Design review of an antibody Fv against a Lachnospiraceae 3'-5' exonuclease

Target sequence, possibly one domain of the exonuclease: MNHIVVDLEMNPISKKHPARAVCRSEIIEIGAVLIDENLNEIAAFRTYVRPEYNIRINPDVEKLTGISFAMVENAPCFSEAFHMFTDWCLGTGKEFVIHAWRNADYAQIKHEIELKGYQPSEEEKRITETP

Starting Fv, with heavy (HC) and light (LC) chains each numbered sequentially: VH: EVQLVQSGPELKKPGASVKVSCKASGYTFTEYDMNWVRQAPGQGLEWMGWIDTEDGEPTYADDFKGRFVFSLDTSVSTAYLQISSLKAEDTAVYYCERASRENNWGQGTLVTVSS VL: DIQVTQSPSSLSASVGDRVTITCITSTDTRGTVNWYQQKPGKVPKLLISGTYTLQPGVPSRFSGSGSGTDFTLTISSLQPEDVATYYCLQIGSSSLTFGQGTKVEIK

Co-folded model of the target and the binder:
Amino acid sequence: MNHIVVDLEMNPISKKHPARAVCRSEIIEIGAVLIDENLNEIAAFRTYVRPEYNIRINPDVEKLTGISFAMVENAPCFSEAFHMFTDWCLGTGKEFVIHAWRNADYAQIKHEIELKGYQPSEEEKRITETP
Amino acid sequence: EVQLVQSGPELKKPGASVKVSCKASGYTFTEYDMNWVRQAPGQGLEWMGWIDTEDGEPTYADDFKGRFVFSLDTSVSTAYLQISSLKAEDTAVYYCERASRENNWGQGTLVTVSS
Amino acid sequence: DIQVTQSPSSLSASVGDRVTITCITSTDTRGTVNWYQQKPGKVPKLLISGTYTLQPGVPSRFSGSGSGTDFTLTISSLQPEDVATYYCLQIGSSSLTFGQGTKVEIK
Repeated sequence: MNHIVVDLEMNPISKKHPARAVCRSEIIEIGAVLIDENLNEIAAFRTYVRPEYNIRINPDVEKLTGISFAMVENAPCFSEAFHMFTDWCLGTGKEFVIHAWRNADYAQIKHEIELKGYQPSEEEKRITETP
Repeated sequence: EVQLVQSGPELKKPGASVKVSCKASGYTFTEYDMNWVRQAPGQGLEWMGWIDTEDGEPTYADDFKGRFVFSLDTSVSTAYLQISSLKAEDTAVYYCERASRENNWGQGTLVTVSS
Repeated sequence: DIQVTQSPSSLSASVGDRVTITCITSTDTRGTVNWYQQKPGKVPKLLISGTYTLQPGVPSRFSGSGSGTDFTLTISSLQPEDVATYYCLQIGSSSLTFGQGTKVEIK
């Protein structure tokens, strides 16, 4: 049984910014590592994600993550980025269990999938469904 | 499934107050802010503002600063819109809308202000 | 202070026609628009978020485009069920502003 550990980087939207009428934050990076049954890291995945409503990266986020607007402005949109991620997961050819680094990461992924009109395949549904 | 169920229609006289409720279900209430939108009869939509459901901090559009108050009761997953000193021009349908990219609107509450 | 003007205010078209509705903002807010559909007596329905993103269950004949001050909703082939009033919502740096609406009818 392989293990995939997912970690997201998010850009929060200021409490006063009008985009709060739509969302509190947007995913700007999807990262994951594939760990085998012997706890060896055997593959890694990373993609930037183009934010829909943010016109800049919050300075505190940029300082902590090193992610600038220039790095994400031409990145894949969420649906493309998620498809790249699920292709990577399924491309391992082995059974796997996905672990979110934080519970908020699962919630954010599910919210973005629903918001973006993405239609997951039957195998991709396993990635998005909670146990 | 996400549902927003609003309180029923109100008929009020000028100078009175009204409190519209919006009860949420099917999701974690404090994960999304709540918008309020007004539509006067035969008119377009007006965004009124939102309330942060984690800390209860409201944000109002300029035209709605004053007599309009957003509030919460998180124990029952409910947002409220209170309008004081009602005027005839407050006659409208008032909608709650979950602050998300999804299509989650309450059914609307008609408030009629008539002498 | 942002003015958002939709064009046209109303239109009448035949089934199968391409329909274009524009949303012009008074200044470039570097923001986006959402597009809503409202049928008579119904609640508004979000069609497109973030200028481009089609919502789940919305037919692919709907599309959004634009940037800066000019934004467009396109219906590639108008259908009878598309009779409605359409609103853009400008999501800017300091305000949220609805356009005045565009009423779409079938000839």

All structures and binding outcomes here are computed predictions, not measurements.

1. HC Ser100Phe/LC Ser93His was far more likely to bind than the starting design, by the model, and became the reference. In CDR-H3, Phe100 traded serine's backbone hydrogen bond with target Val22 for packing against it. In CDR-L3, where serine had made little contact, His93 packed on target Tyr53 and formed hydrogen bonds with His17 and the Glu52 backbone. Both rings plausibly buried more surface, but the pose also shifted, so neither could be credited alone.

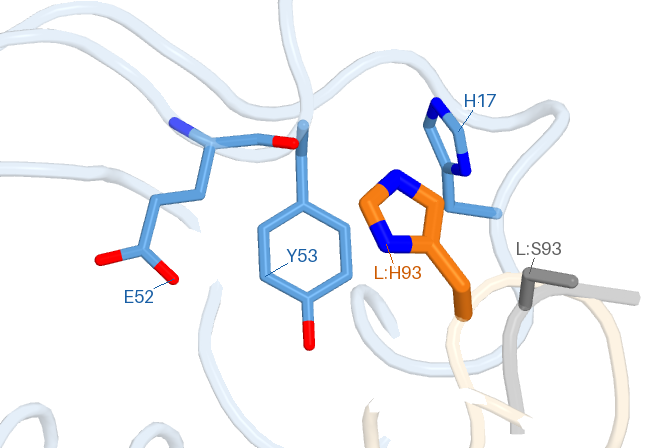
LC Ser93His by target His17, Glu52 and Tyr53, with the old binder laid onto the new pose (old side chain gray, new orange, target blue). In every panel, a dashed line is a polar contact in that particular model; only those that persist from model to model count as bonds in the text.

2. LC Thr32Val/Gln55Lys/Ser94Thr raised the predicted likelihood of binding and became the reference. Valine, similar in size to threonine but nonpolar, turned a glancing CDR-L1 contact into packing on target Leu115 and Lys116. Lys55 in CDR-L2 formed a salt bridge with target Glu114, which glutamine had only grazed. Position 94 stayed marginal, making the other two replacements the likelier contributors.

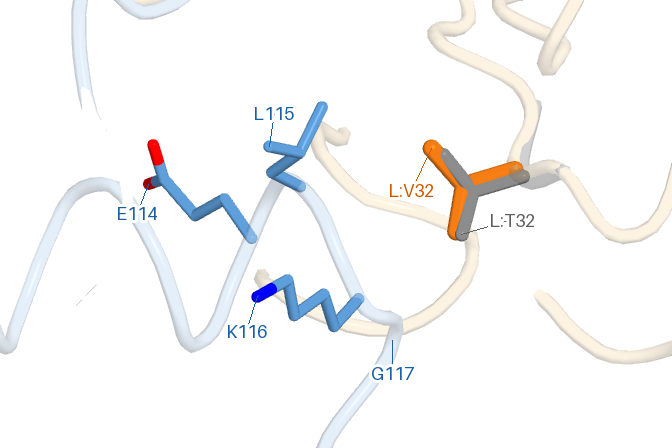
LC Thr32Val beside target Glu114, Leu115, Lys116 and Gly117.

3. LC Ile91Phe/Leu96Ile was less likely to bind, by the model, and was dropped. Phe91 kept target Val22 and reached Leu115 but gave up Ala19, while position 96 still packed on target Pro18. HC Trp50 lost its packing on target Lys15. Both CDR-L3 positions remained hydrophobic, so shape may have mattered.

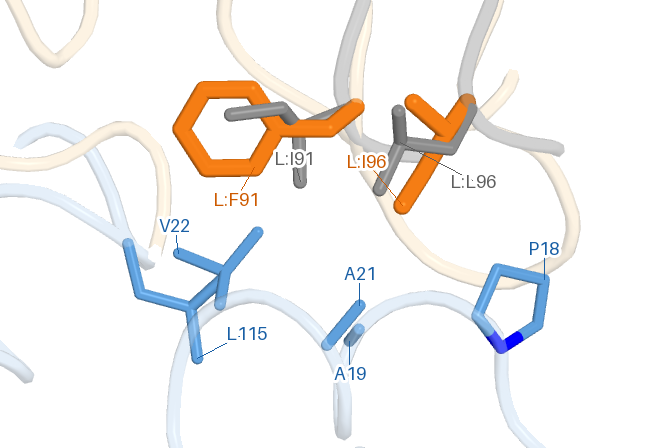
LC Ile91Phe/Leu96Ile with target Pro18, Ala19, Ala21, Val22 and Leu115.

4. HC Asn35Pro/Glu57Tyr/LC Gly50Asn was rated far less likely to bind and was not kept. No reliable pose emerged. In the reference, Asn35 hydrogen-bonded to the backbone of target Ala21, Glu57 paired with target Lys15, and Gly50 lay near target Glu114 and Gly117. Proline cannot donate that bond, tyrosine lacks the charge, and asparagine needs more room than glycine; any of these could have contributed.

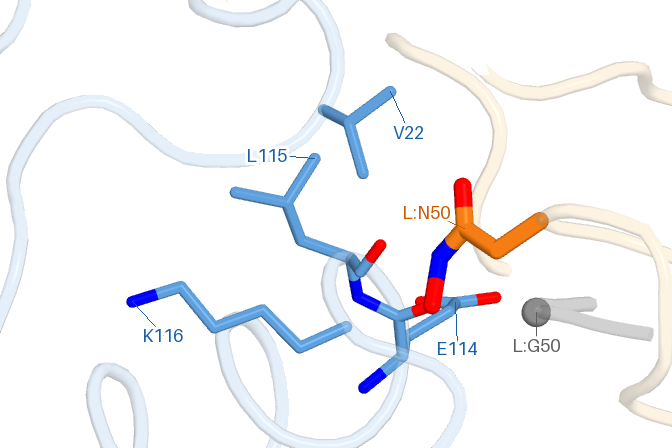
LC Gly50Asn near target Val22, Glu114, Leu115 and Lys116.

5. With HC Asp33Gly/Asp52Ser, binding became far less likely in the model, and the reference stood. Asp33 in CDR-H1 had formed a salt bridge with target Arg24, and Asp52 in CDR-H2 with target Lys15, Arg20 and Arg24. Neither replacement held a steady contact, and HC Thr30 and Thr53 lost their hydrogen bonds to Arg24. A new bridge from HC Glu54 to Arg20 apparently could not make up for two missing carboxylates.

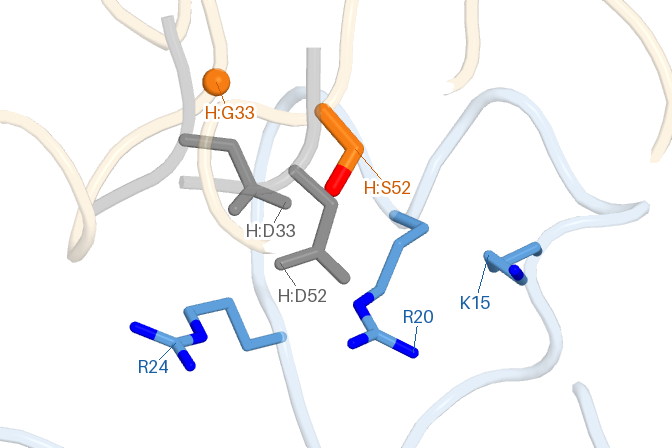
HC Asp33Gly/Asp52Ser facing target Lys15, Arg20 and Arg24.

6. HC Asp55Ser/LC Ser95Gly was far less likely to bind, by the model, and was discarded. The CDR-H2 salt bridge to target Lys15 became a neutral hydrogen bond, and HC Trp50 no longer packed on that lysine. LC position 95 only brushed target Pro18 either way. The lost charge was the more visible cause, though glycine may also have loosened CDR-L3.

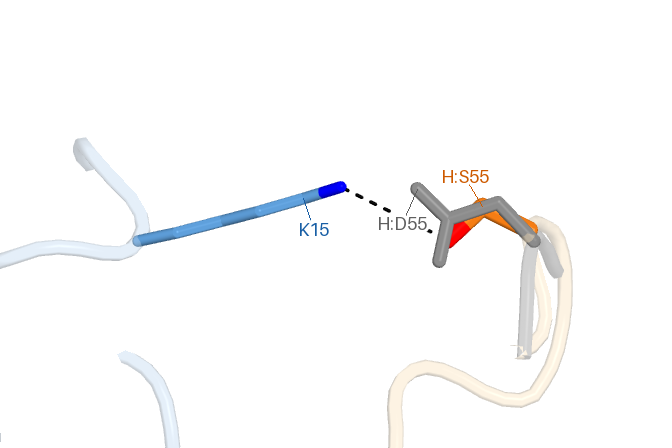
HC Asp55Ser next to target Lys15.

7. The model judged HC Asp52Trp/Ala99Lys far less likely to bind, leaving the reference unchanged. It could not place the variant with confidence. Tryptophan put a bulky neutral ring where aspartate had engaged three basic target residues. Lysine added length and charge at a CDR-H3 position that had lightly touched the nonpolar target Ala21 and Val22.

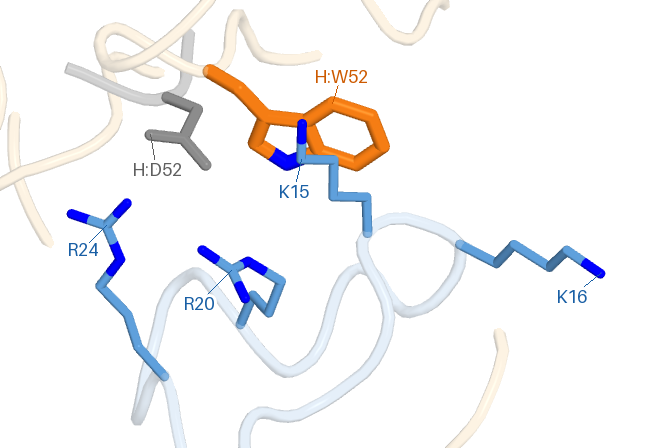
HC Asp52Trp among target Lys15, Lys16, Arg20 and Arg24.

8. HC Phe100Leu/Arg101Tyr lowered the predicted chance of binding and was set aside. Leu100 still packed on target Val22, and Tyr101 reproduced arginine's packing and hydrogen bonds with target Val22 and His111. LC Ser49 lost its packing on target Glu114, but the contacts otherwise explained little.

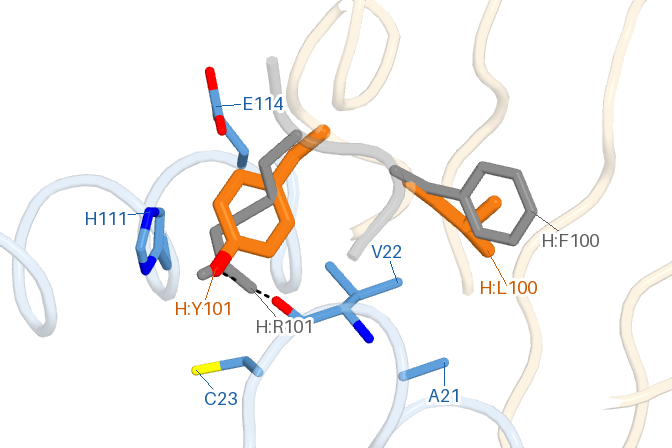
HC Phe100Leu/Arg101Tyr with target Ala21, Val22, Cys23, His111 and Glu114.

9. HC Glu31Tyr/Asn35Met came out far less likely to bind in the model and was dropped. Position 31 stayed peripheral to target Arg24. Met35 packed on target Ala21 instead of hydrogen-bonding to its backbone, while HC Trp50 lost Ala21 and HC Phe100 lost target Val22. The longer side chain may have disturbed its neighbors as well as removing a polar anchor.

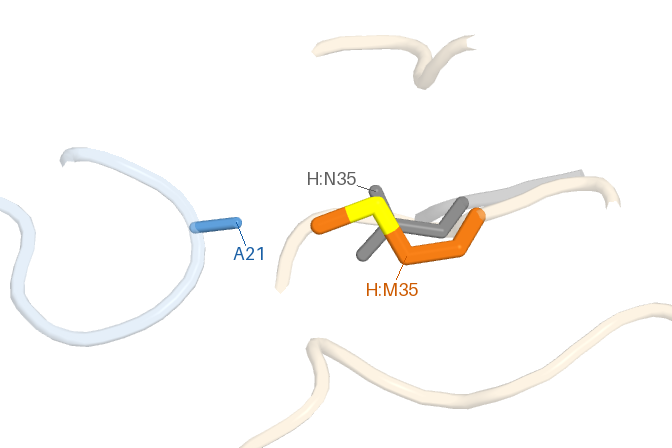
HC Asn35Met against target Ala21.

10. For HC Asp52Trp/LC Ser49Lys, predicted binding was far less likely, and the reference was retained. Framework Ser49 had packed on and hydrogen-bonded to target Glu114. Lysine might have complemented that acid, but no dependable pose formed to show it. As in variant 7, removing Asp52 from the target's basic cluster was a plausible cause.

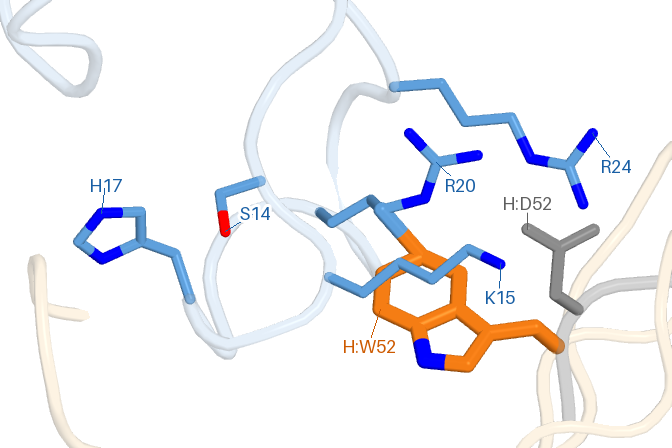
HC Asp52Trp near target Ser14, Lys15, His17, Arg20 and Arg24.

11. HC Asn35Met/LC Gly50Asn/His93Thr was far less likely to bind, by the model, and was not adopted. Its pose was too uncertain to read. It removed the amide that bonded to target Ala21 and the ring that packed on target Tyr53, and again added a side chain near target Glu114. These effects could not be separated.

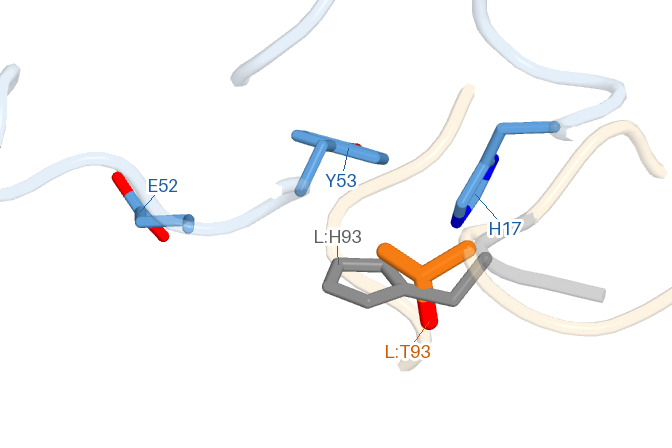
LC His93Thr by target His17, Glu52 and Tyr53.

12. The model made HC Tyr32Leu/LC Leu96Ala less likely to bind, so the reference stayed. Leu32 in CDR-H1 kept a faint contact with target Arg24 but not His111, and Ala96 still packed on target Pro18. HC Phe100 gained target Ala21 as HC Trp50 lost it, and packing on target Lys15 and Glu114 thinned. The smaller side chains may have supported neighboring residues less well.

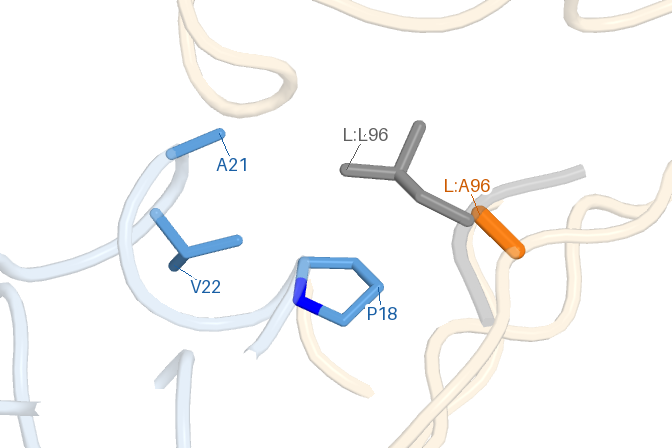
LC Leu96Ala with target Pro18, Ala21 and Val22.

13. HC Ala99Gly/LC Val32Thr/His93Ser, which included two reversions, was predicted to be far less likely to bind and was discarded. Thr32 lost valine's packing on target Leu115 and Lys116, whereas Ser93 kept histidine's contacts with target His17 and Tyr53. Gly99 remained marginal, but adjacent Phe100 came off target Val22. Reduced nonpolar packing was a reasonable explanation.

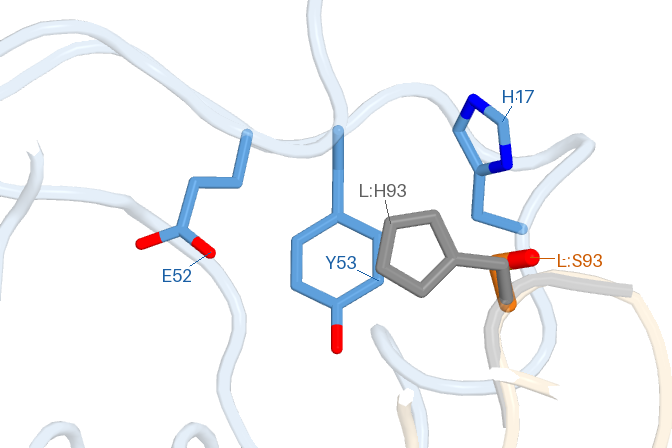
LC His93Ser by target His17, Glu52 and Tyr53.

14. LC Gly50Leu/Tyr52Asn made binding far less likely, by the model, and was not kept. No credible pose was found. Tyr52 had lain against target Gly117 and Gln119, a surface that asparagine would cover less well. Leucine at position 50 may have crowded the approach of CDR-L2 to the target helix bearing Glu114.

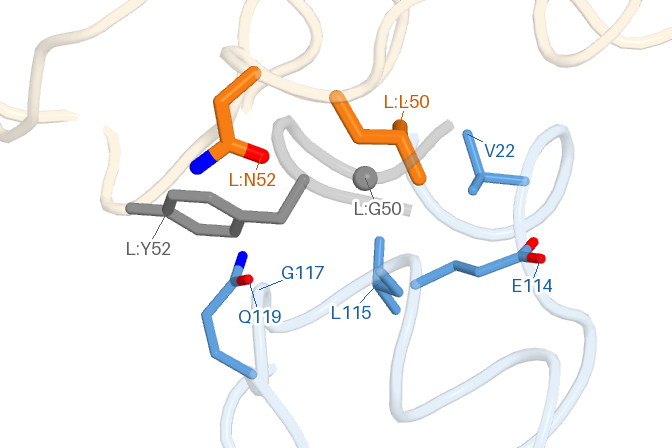
LC Gly50Leu/Tyr52Asn near target Val22, Glu114, Leu115, Gly117 and Gln119.

15. LC Tyr52Glu/Ser95Tyr was rated far less likely to bind and was dropped. This variant also lacked a trustworthy pose. Glutamate removed the ring that had packed on target Gly117 and Gln119, while tyrosine added bulk where serine had just reached target Pro18. Together with variant 14, this suggested a role for the ring without isolating it.

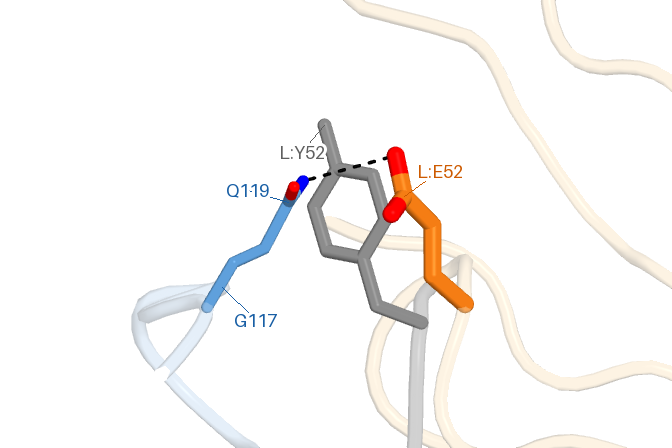
LC Tyr52Glu beside target Gly117 and Gln119.

16. HC Arg101Asn/LC Thr29Asp was more likely to bind, by the model, and became the reference. Asn101 gave up arginine's contacts with target Val22 and His111 and packed on Glu114. HC Phe100 gained target Cys23, and target Lys15 exchanged HC Trp50 packing for HC Glu57 packing and a backbone hydrogen bond from HC Thr59. LC position 29 made no steady contact before or after. A shorter residue at 101 may have let the loops settle, and the more negative net charge may have suited the target's basic patch.

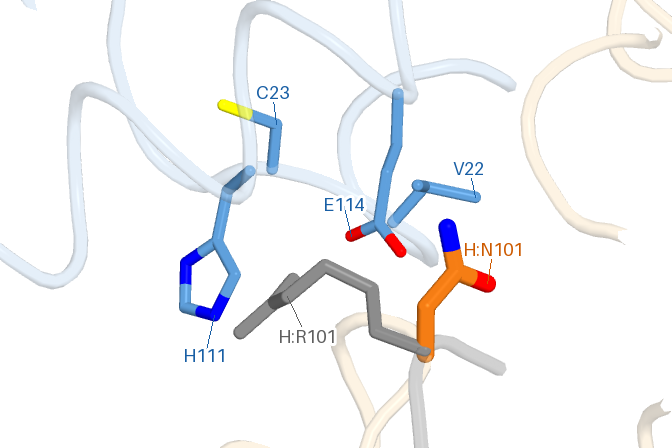
HC Arg101Asn with target Val22, Cys23, His111 and Glu114.

17. LC Gly50Lys/Ile91Phe was far less likely to bind in the model, and the reference stood. The pose was unreliable, as with every other variant that replaced Gly50, even though lysine offered a charge complementary to target Glu114. Crowding could explain that pattern, but Phe91 also displaced an isoleucine that had packed on target Val22.

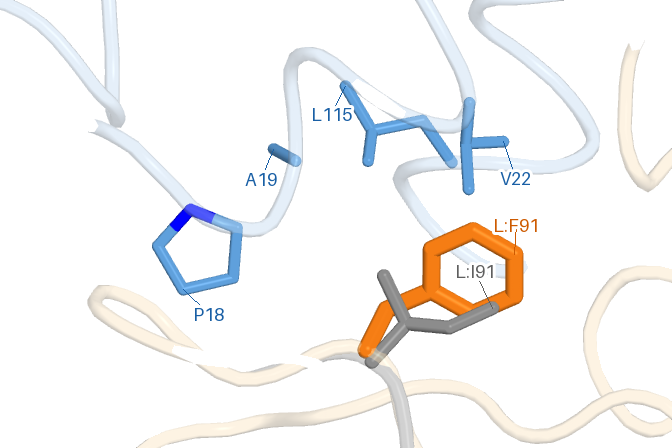
LC Ile91Phe, laid onto the reference pose, with target Pro18, Ala19, Val22 and Leu115.

Variant 16 was the best overall, with a confidently modeled interface and a far higher predicted likelihood of binding than the start. It carried HC Ser100Phe/Arg101Asn and LC Thr29Asp/Thr32Val/Gln55Lys/Ser93His/Ser94Thr.

Final sequence: VH: EVQLVQSGPELKKPGASVKVSCKASGYTFTEYDMNWVRQAPGQGLEWMGWIDTEDGEPTYADDFKGRFVFSLDTSVSTAYLQISSLKAEDTAVYYCERAFNENNWGQGTLVTVSS VL: DIQVTQSPSSLSASVGDRVTITCITSTDDRGVVNWYQQKPGKVPKLLISGTYTLKPGVPSRFSGSGSGTDFTLTISSLQPEDVATYYCLQIGHTSLTFGQGTKVEIK

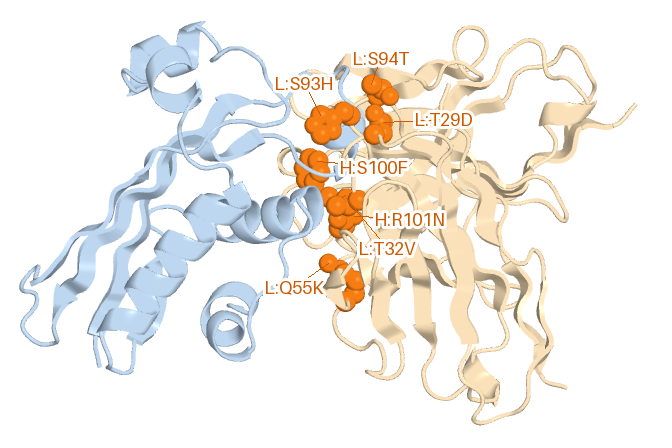
The final complex, with the target pale blue, the binder pale orange and side chains that differ from the start as orange spheres.

The predictions favor a binder that meets target Lys15, Arg20 and Arg24 with carboxylates, supplied here by HC Asp33, Asp52, Glu54, Asp55 and Glu57. Target Ala21, Val22 and Leu115 suit well-fitted nonpolar side chains, such as HC Phe100 and LC Val32, Ile91 and Leu96. At the edges, the favored design set rings against target Tyr53 (LC His93) and Gly117 and Gln119 (LC Tyr52). Around target Glu114 it used a positive charge at LC 55 and compact polar residues at LC 49 and HC 101, while HC Glu102 paired with target Lys110.

The predictions argue against neutralizing the heavy-chain acids facing the basic cluster, adding a side chain at LC Gly50, replacing HC Asn35 or LC Tyr52, and enlarging LC Ile91. Every replacement was tested alongside others, so these preferences are inferences, best supported where different combinations gave the same outcome.